Q: The target is an OsmC family peroxiredoxin from Bacteroidota. The site mixes nonpolar side chains with charges of both signs, so a binder has to cover greasy surface without stranding charged groups away from water or a partner.

The target sequence is: MTATVIYSGKLRTEATHSSGEKIVTDAPKDNKGSGEHFSPTDLVATSLASCFLTIVGIYCQEREIPLSEIRIDVEKIMAANPRRIAQINLGVDFMKNEWDETTRKKIIAAGKACPVAATLEHQVLIEYTFK

The starting minibinder, 74 residues long, is: GKFDEDLARQLRVAMSPYLKRIVRRAIKKALKALGIPPDKWLEAYLEYEIMEYLDRLIKQVVEELQRIFDEVNQ

Structure prediction before any mutation:
């Protein structure tokens, strides 16, 4: 059992993870919702960034590479017929992390190989920009 | 009409996921043939480097096709 999701009215859902953690979603304003929480497709797009960072973290830990804050800005681009995510843009800012060029490339390669990316790549364009 | 630069970008992008699968398969076969044990980080790095090279080649091909298209339509 991964999670239980309940429709709680007004186009809102509440998901309870097996750990007890909770997530709330709204329909977005451009699809009849309130837009006060992440939409389901916002969660999909955001999960890609979280997955990227998680795999970077695992890689760096295994290699004893110093790793500090990384920021990712996420842009979701929708398409029609059917309504779907067409593209996710990830703006990756490595902030104060300084690595030689080879190490940086290996870190990027690790993050791009995350499971969410592998799941999405045949249906969703994923575009990365690195600062 | 002229080759649409947005269409050229769309074609390049559509090919990348297909190429990724081919490249992954080729890397696994090559490493096995060389007797190199499975290593997910090595495989990820090799895929990244190969895809960066292929993306540059795809951009060059698209640019050359656009040039040829423009010449034909003069």
């Amino acid at each position: 059992m991964t999670a239980t999701v309940i429709y709680s009215g007004k186009l809102r859902t509440e998901a309870t993870h097996s750990s007890g953690e909770k997530i709330v979603t709204d329909a977005p304003k451009d699809n009849k919702g309130s837009g006060e929480h992440f939409s389901p497709t916002d969660l999909v797009a955001t999960s890609l960034a979280s997955c990227f960072l998680t795999i970077v973290g695992i890689y760096c830990q295994e290699r004893e590479i110093p790793l500090s804050e990384i920021r990712i800005d996420v842009e979701k681009i929708m398409a029609a017929n059917p309504r779907r995510i067409a593209q996710i843009n990830l703006g990756v800012d490595f902030m104060k992390n300084e690595w030689d060029e080879t190490t940086r490339k290996k870190i990027i390669a690790a993050g791009k190989a995350c499971p969410v990316a592998a799941t999405l790549e045949h249906q969703v364009l994923i575009e990365y920009t690195f600062k | 009409g002229k080759f649409d630069e947005d269409l050229a970008r769309q074609l390049r992008v559509a090919m990348s996921p297909y190429l990724k699968r081919i490249v992954r398969r080729a890397i696994k076969k090559a490493l096995k043939a060389l007797g190199i044990p499975p290593d997910k980080w090595l495989e990820a790095y090799l895929e990244y480097e190969i895809m960066e090279y292929l993306d540059r080649l795809i951009k060059q091909v698209v640019e050359e096709l656009q040039r040829i298209f423009d010449e034909v339509n003069q």

What kind of evidence is there on how they fit?

A: The structures are models, and every effect on binding is a computed estimate that no experiment has tested. Each mutant is compared with the template, meaning the best binder so far.

Q: Take K20F/W41L. In the binder's first helix, K20 forms a salt bridge with target E121. In its second, W41 lies against target I55, I58, Y59, E62, R63 and A110 and hydrogen-bonds to E62. Is the mutant predicted to be weaker or stronger?

A: Much weaker. It has no reliable placement on the target. Phenylalanine cannot form the salt bridge, and leucine lacks tryptophan's broad ring and NH donor, so either mutation could be responsible.

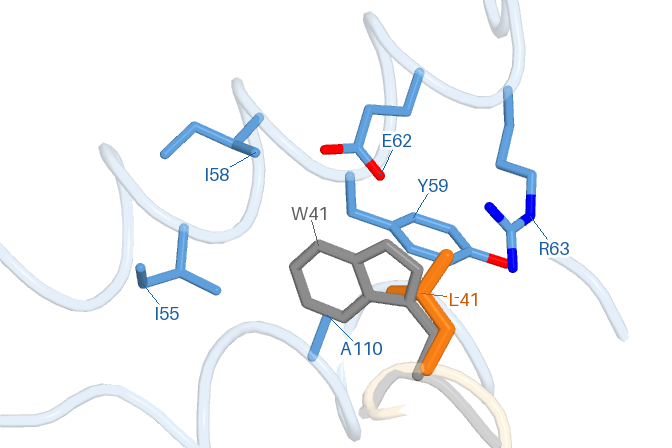
W41L is overlaid on the template's pose near target Y59 and E62, with the old side chain gray, the new one orange and target residues blue. The close-ups each come from a single predicted structure, whose polar contacts are dashed; the text counts only contacts that most of the models share.

Q: W41F/L42Y changes that tryptophan and its neighbor L42, which has no steady target contact. Which bin does the prediction fall in: stronger binder, weaker binder or no change?

A: Weaker binder. Its bound position is uncertain. Phenylalanine is aromatic but smaller, and cannot hydrogen-bond to target E62, which may explain the loss, though L42Y could contribute.

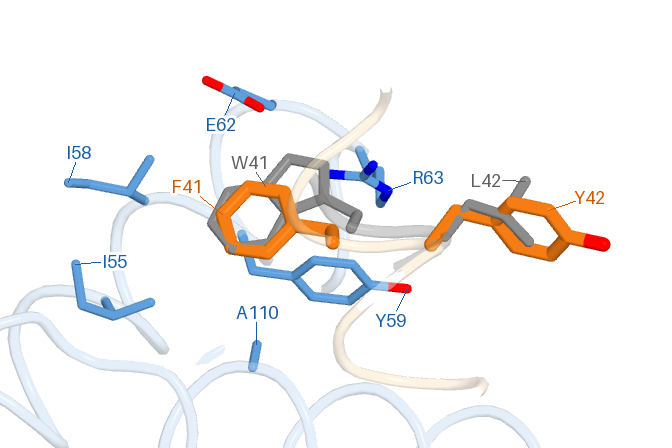
W41F/L42Y is shown with target I55, Y59, E62 and R63.

Q: E49Q removes the charge from a residue that only grazes target K105. What is the expected effect on binding?

A: Improvement, and a large one, so this becomes the template. Q49 still only grazes K105. The gains appear on the first helix, where D6 forms a salt bridge with target R84, R9 meets target Q87, and V13 meets target H122. The binder may settle differently, but the contacts at position 49 do not explain why.

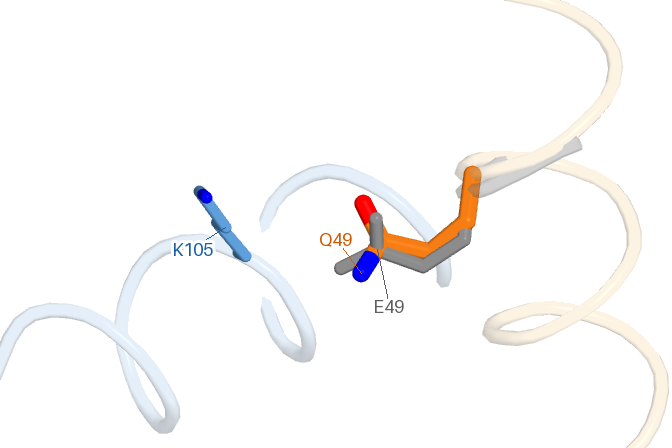
E49Q is shown beside target K105.

Q: R9E/W41E replaces R9, which rests against target A86, Q87 and L125, and W41, in its pocket by target Y59 and E62. Is modeled binding weaker or stronger?

A: Far weaker. No dependable complex emerges. A glutamate at 41 would fill less of the pocket and probably repel target E62, although the charge reversal at 9 may also cost something.

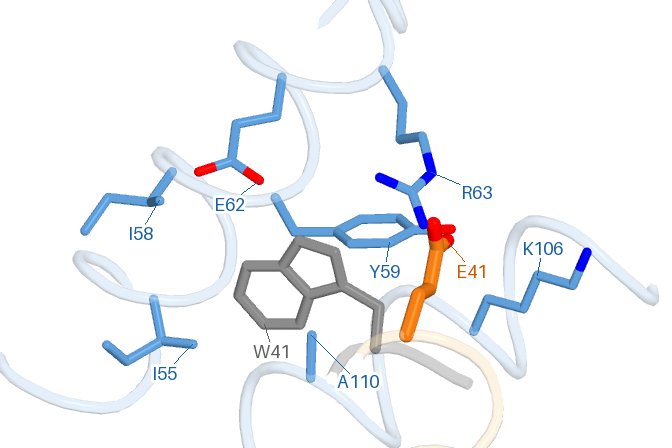
W41E is overlaid on the template's pose among target Y59, E62, R63 and K106.

Q: R9Q/K20V alters the arginine lying on target L125 and the lysine paired with target E121. Does it sort as a predicted stronger binder, weaker binder or no change?

A: Weaker binder, by a wide margin. Q9 hydrogen-bonds to target Q87 and still touches L125, but V20 hardly reaches E121. Binder D6, R12 and V13 lose their contacts with target R84, L125 and H122, respectively. Shortening and neutralizing both side chains seems to loosen the first helix.

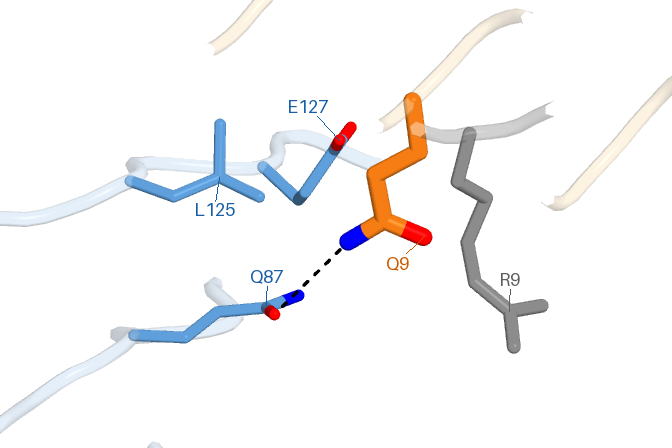
R9Q is shown with target Q87, L125 and E127, the template overlaid on the new pose.

Q: Q10M changes a glutamine that just brushes target R84. What verdict describes the computed consequence?

A: Decline, and a steep one. M10 makes no lasting contact, D6 loses its salt bridge to target R84, and R9 leaves target A86 and Q87. A polar residue at this edge may help keep its neighbors seated, though its own slight contact hardly explains so large an effect.

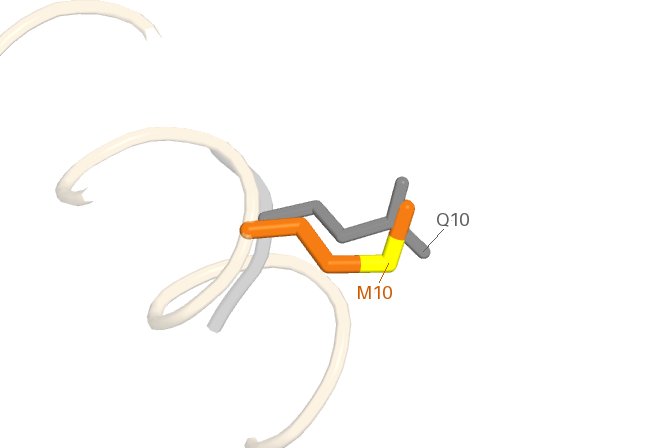
Q10M is shown with the template overlaid on the new pose and no target residue close enough to draw.

Q: K32R/W41F combines a position lacking steady target contact with the tryptophan that bonds to target E62. Weaker or stronger, as predicted?

A: Much weaker. The model cannot place it with confidence. Since K32R is a conservative change outside the interface, suspicion falls on W41F, although that mutation is not isolated.

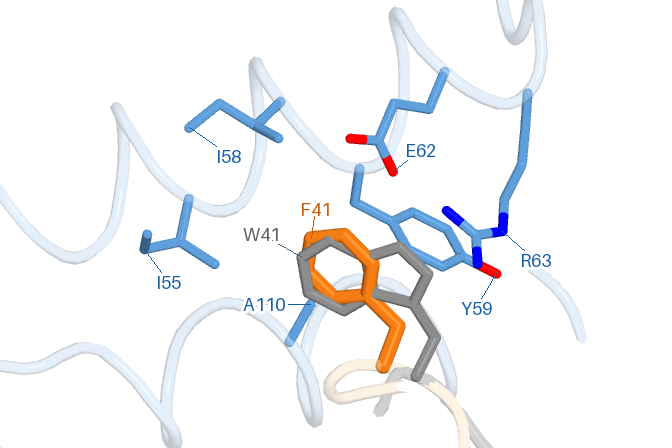
W41F is shown among target I55, I58, Y59 and E62.

Q: In A26G/Y48N, A26 has no regular target partner, while Y48 lies across target K105, I108, A109 and K112. Is the forecast a stronger binder, a weaker one or no change?

A: A far weaker one. Its docking is unresolved. Asparagine probably cannot cover the nonpolar surface that the ring does, and glycine may also destabilize the first helix.

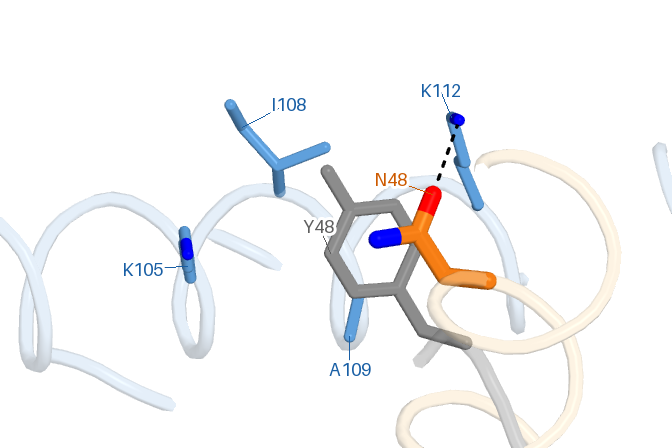
Y48N is shown with target K105, I108, A109 and K112.

Q: K20I/E52K changes two salt-bridging residues, K20 paired with target E121 and E52 with target K112. A verdict on the predicted result?

A: Decline, a large one. No trustworthy arrangement appears. Neither salt bridge can survive these mutations, and K52 would face another lysine, so lost charge complementarity is a likely cause.

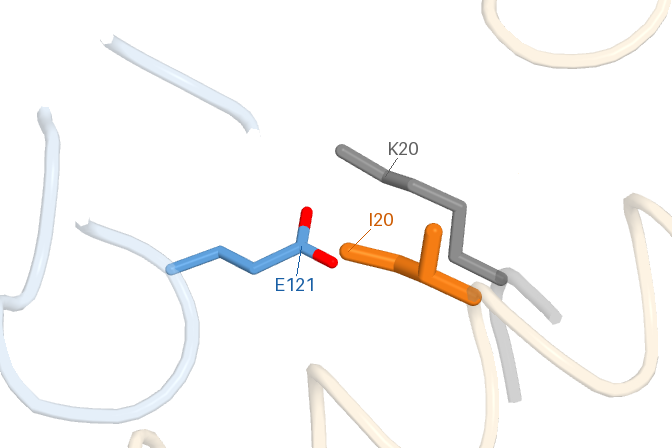
K20I is shown beside target E121.

Q: R9N/W41V alters the contacts with target A86, Q87 and L125 and with the pocket around target Y59. Should binding be expected to be weaker or stronger?

A: Far weaker. The complex is too uncertain for its contacts to be read. Valine would presumably leave much of the pocket empty, and asparagine lacks arginine's reach.

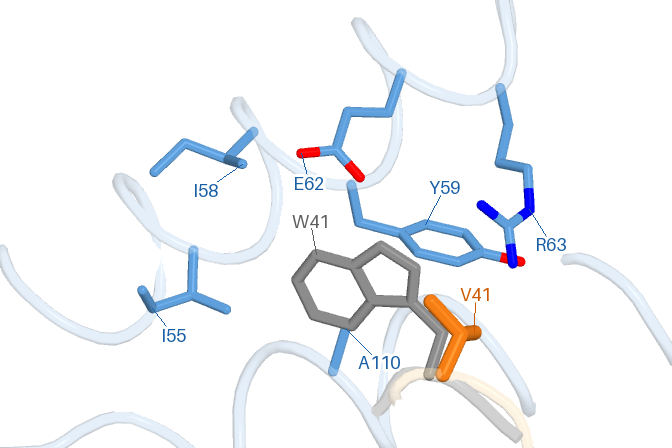
W41V is overlaid on the template's pose among target I55, Y59, E62 and A110.

Q: D39E/W41H changes loop residue D39, salt-bridged to target R63, and W41, which also touches R63. Where does the model put it: stronger, weaker or unchanged?

A: Weaker, and greatly so, with no convincing bound position. Histidine can donate a hydrogen bond, so tryptophan's size and hydrophobicity may matter too. The longer acid at 39 could share the blame.

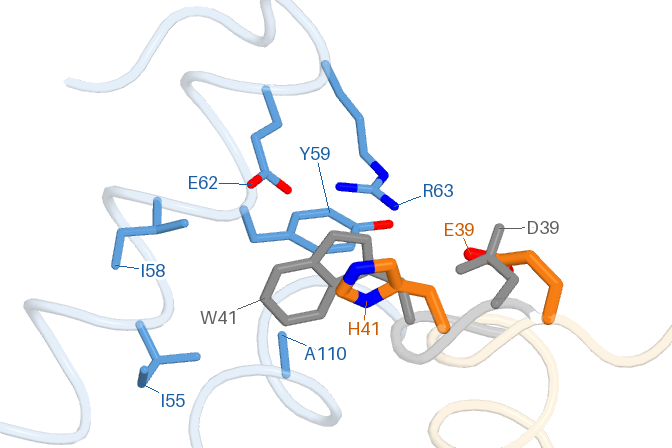
D39E/W41H is shown with target Y59, E62 and R63.

Q: I36L swaps a loop residue that makes no steady target contact. What change in binding is predicted?

A: None, or close to it, and the template stays. L36 likewise has no steady partner. The salt bridge from D39 to target R63 disappears, which suggests that it is dispensable.

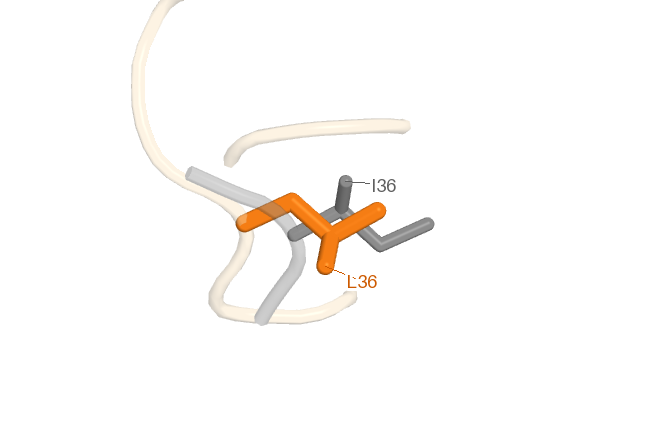
I36L is shown with no target residue near enough to draw.

Q: R21E reverses the charge of a first-helix residue that skims target H122. Weaker or stronger in the model?

A: Neither; it is about the same and is not kept. E21 has no persistent target contact, so this position is probably too peripheral for its charge to matter much.

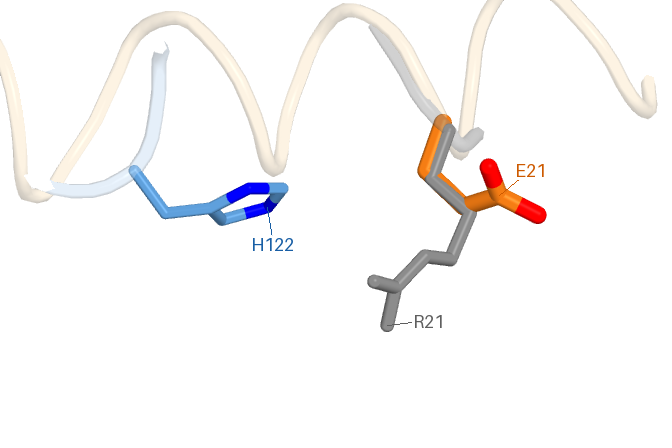
R21E is shown near target H122.

Q: D6L/Q10M replaces the aspartate paired with target R84 and the glutamine that brushes it. Which predicted bin: stronger, weaker or no change?

A: Weaker, by a lot. Neither new side chain holds a contact, and R9 comes away from target A86, Q87 and L125. This end of the helix seems to disengage. Q10M does comparable harm alone, so the cost of D6L is unclear.

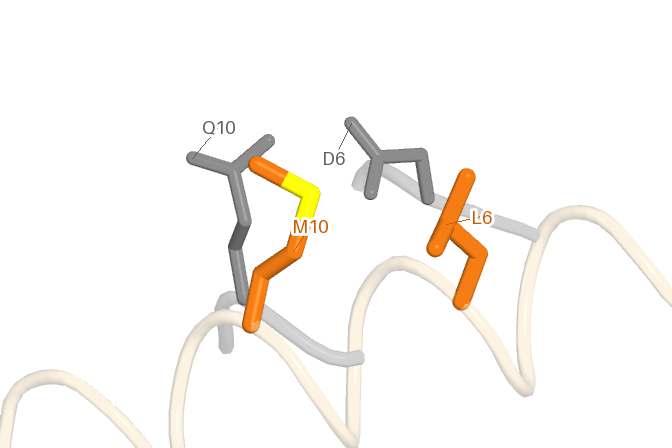
D6L/Q10M is shown with the template overlaid on the new pose and no target residue within drawing range.

Q: Q10R/L42E changes that same glutamine by target R84, along with L42, which lacks a steady partner. What is the word for the computed effect?

A: Improvement. Both mutations join E49Q in the template. E42 forms salt bridges with target R63 and K106, plausibly exploiting the positive rim of the tryptophan pocket. R10 stays polar but brings a like charge close to target R84. The new bridges may outweigh that repulsion, though neither mutation is seen alone.

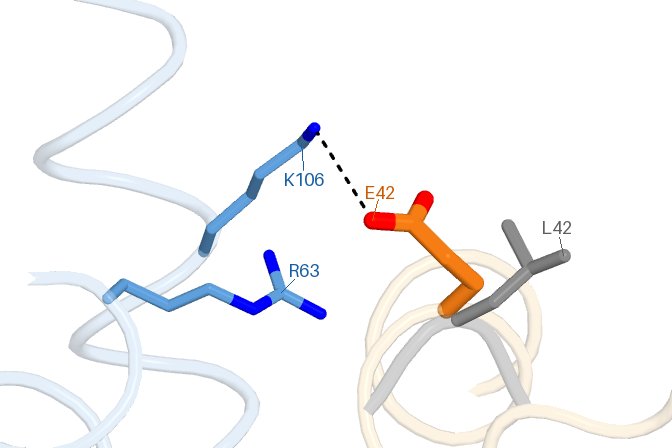
L42E is shown with target R63 and K106.

Q: D6L/P17Y replaces the partner of target R84 and a first-helix proline resting against target E121 and H122. Is predicted binding weaker or stronger?

A: Weaker. L6 only brushes target A79 and R84, while Y17 touches the same residues as the proline. R24 gains a salt bridge to target E121, but E42 loses its bridge to target R63. Giving up the D6 charge pair is a plausible cause, though the bulky tyrosine may contribute.

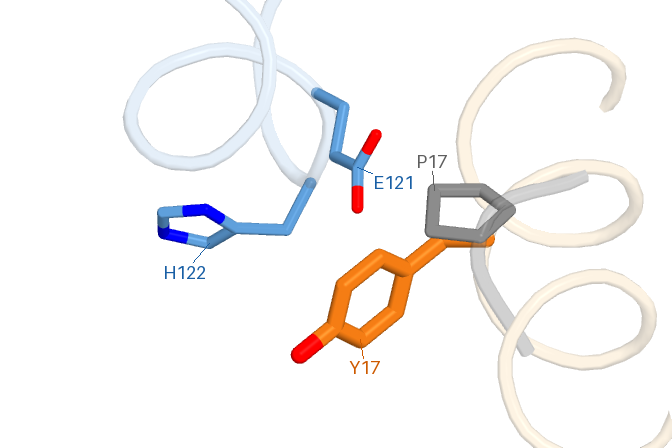
P17Y is shown against target E121 and H122.

Q: P17Q/I36L changes that proline by target E121 and H122, plus the loop isoleucine outside the interface. Is it expected to be a stronger binder, a weaker binder or unchanged?

A: A stronger binder, and it becomes the template. Q17 keeps both contacts and adds hydrogen bonds to target H122 and the backbone of E121. R24 pairs with target E121, although D39 and E42 lose their salt bridges. Since I36L alone changes little on an earlier template, P17Q probably supplies the gain, through its hydrogen bonds and perhaps a more regular helix.

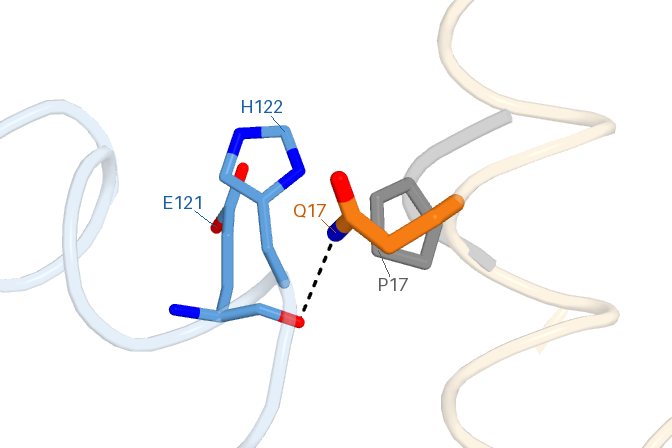
P17Q is shown against target E121 and H122.

Q: In R9Y/V13W, R9 touches target A86 and L125 and hydrogen-bonds to Q87, while V13 nestles against target H122, Q123 and L125. A verdict on the modeled consequence?

A: Decline, a large one. Y9 touches target L125 and hydrogen-bonds to E127, W13 meets target Q123, V124 and L125, and W41 picks up target I58. However, D6 and R10 leave target R84, and R12 leaves target L125. The big rings may shift the helix out of position even while making contacts of their own.

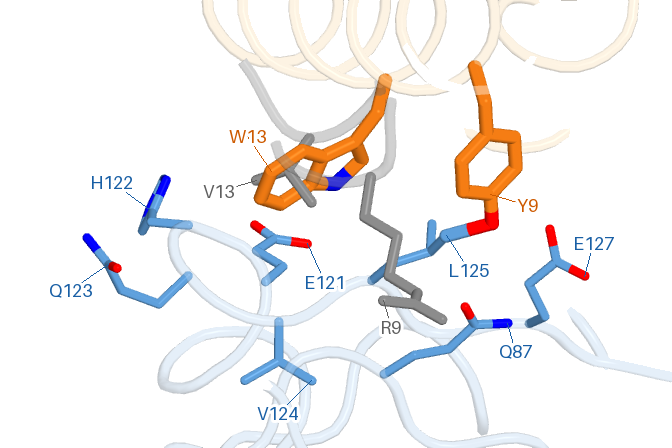
R9Y/V13W is shown with target Q87, H122, Q123, V124, L125 and E127.

Q: R24L/Y48R replaces the arginine paired with target E121 and the tyrosine covering target K105, I108, A109 and K112. Is the prediction weaker or stronger?

A: Far weaker. No binding geometry can be trusted. R48 would put a positive charge between two target lysines, and L24 cannot form a salt bridge, so both may hurt.

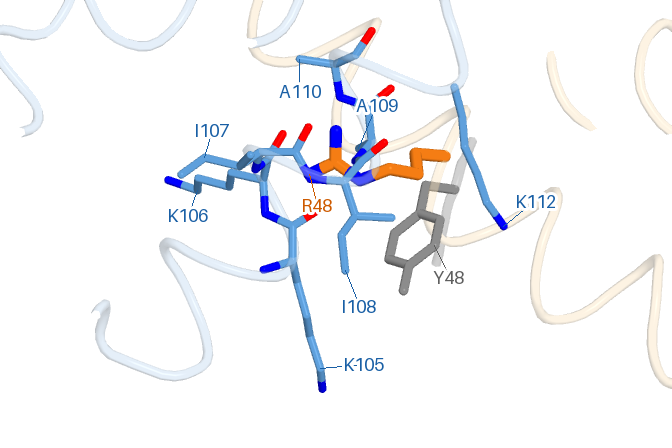
Y48R is overlaid on the template's pose near target K105, I108, A109 and K112.

Q: Which design comes out best overall?

A: The one carrying Q10R/P17Q/I36L/L42E/E49Q. It has a confidently modeled interface and is predicted to bind far better than the start.

Its sequence is: GKFDEDLARRLRVAMSQYLKRIVRRAIKKALKALGLPPDKWEEAYLEYQIMEYLDRLIKQVVEELQRIFDEVNQ

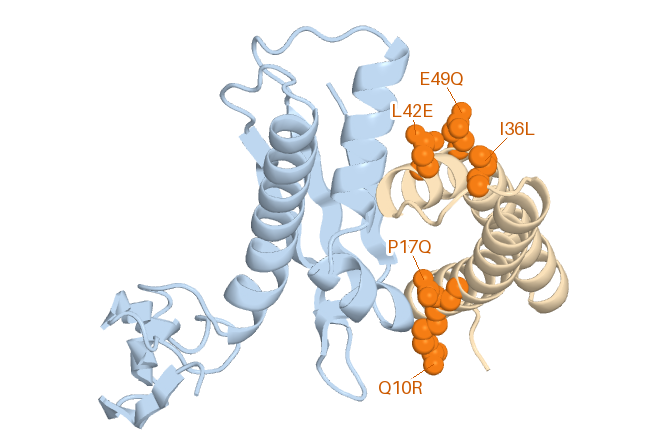
The whole final complex is shown with the target pale blue, the binder pale orange and side chains that differ from the start as orange spheres.

Q: What does this target want from a binder?

A: On the binder's second helix, the predictions favor tryptophan at 41, filling the pocket by target I55, Y59 and A110 and bonding to E62. Every mutant replacing it fares worse, though each carries another mutation. Aromatic Y45 and Y48 cover the target helix around A109, and acidic E52 pairs with target K112. Neutral glutamine is preferred to glutamate at 49. An acid at 42 may help, but its salt bridges do not persist in the best design.

On the first helix, they favor an acid at 6 for target R84, arginine at 9 for target Q87 and L125, and a polar residue at 10. R12 pairs with target E127, compact V13 fits beside target H122 and L125, glutamine at 17 supplies hydrogen bonds, and basic K20 and R24 meet target E121.

The predictions argue against shrinking the rings at 41 and 48, placing methionine at 10, or crowding 9 and 13 with aromatics together. They also disfavor mutants that remove the charged partners of target R84, K112 and E121.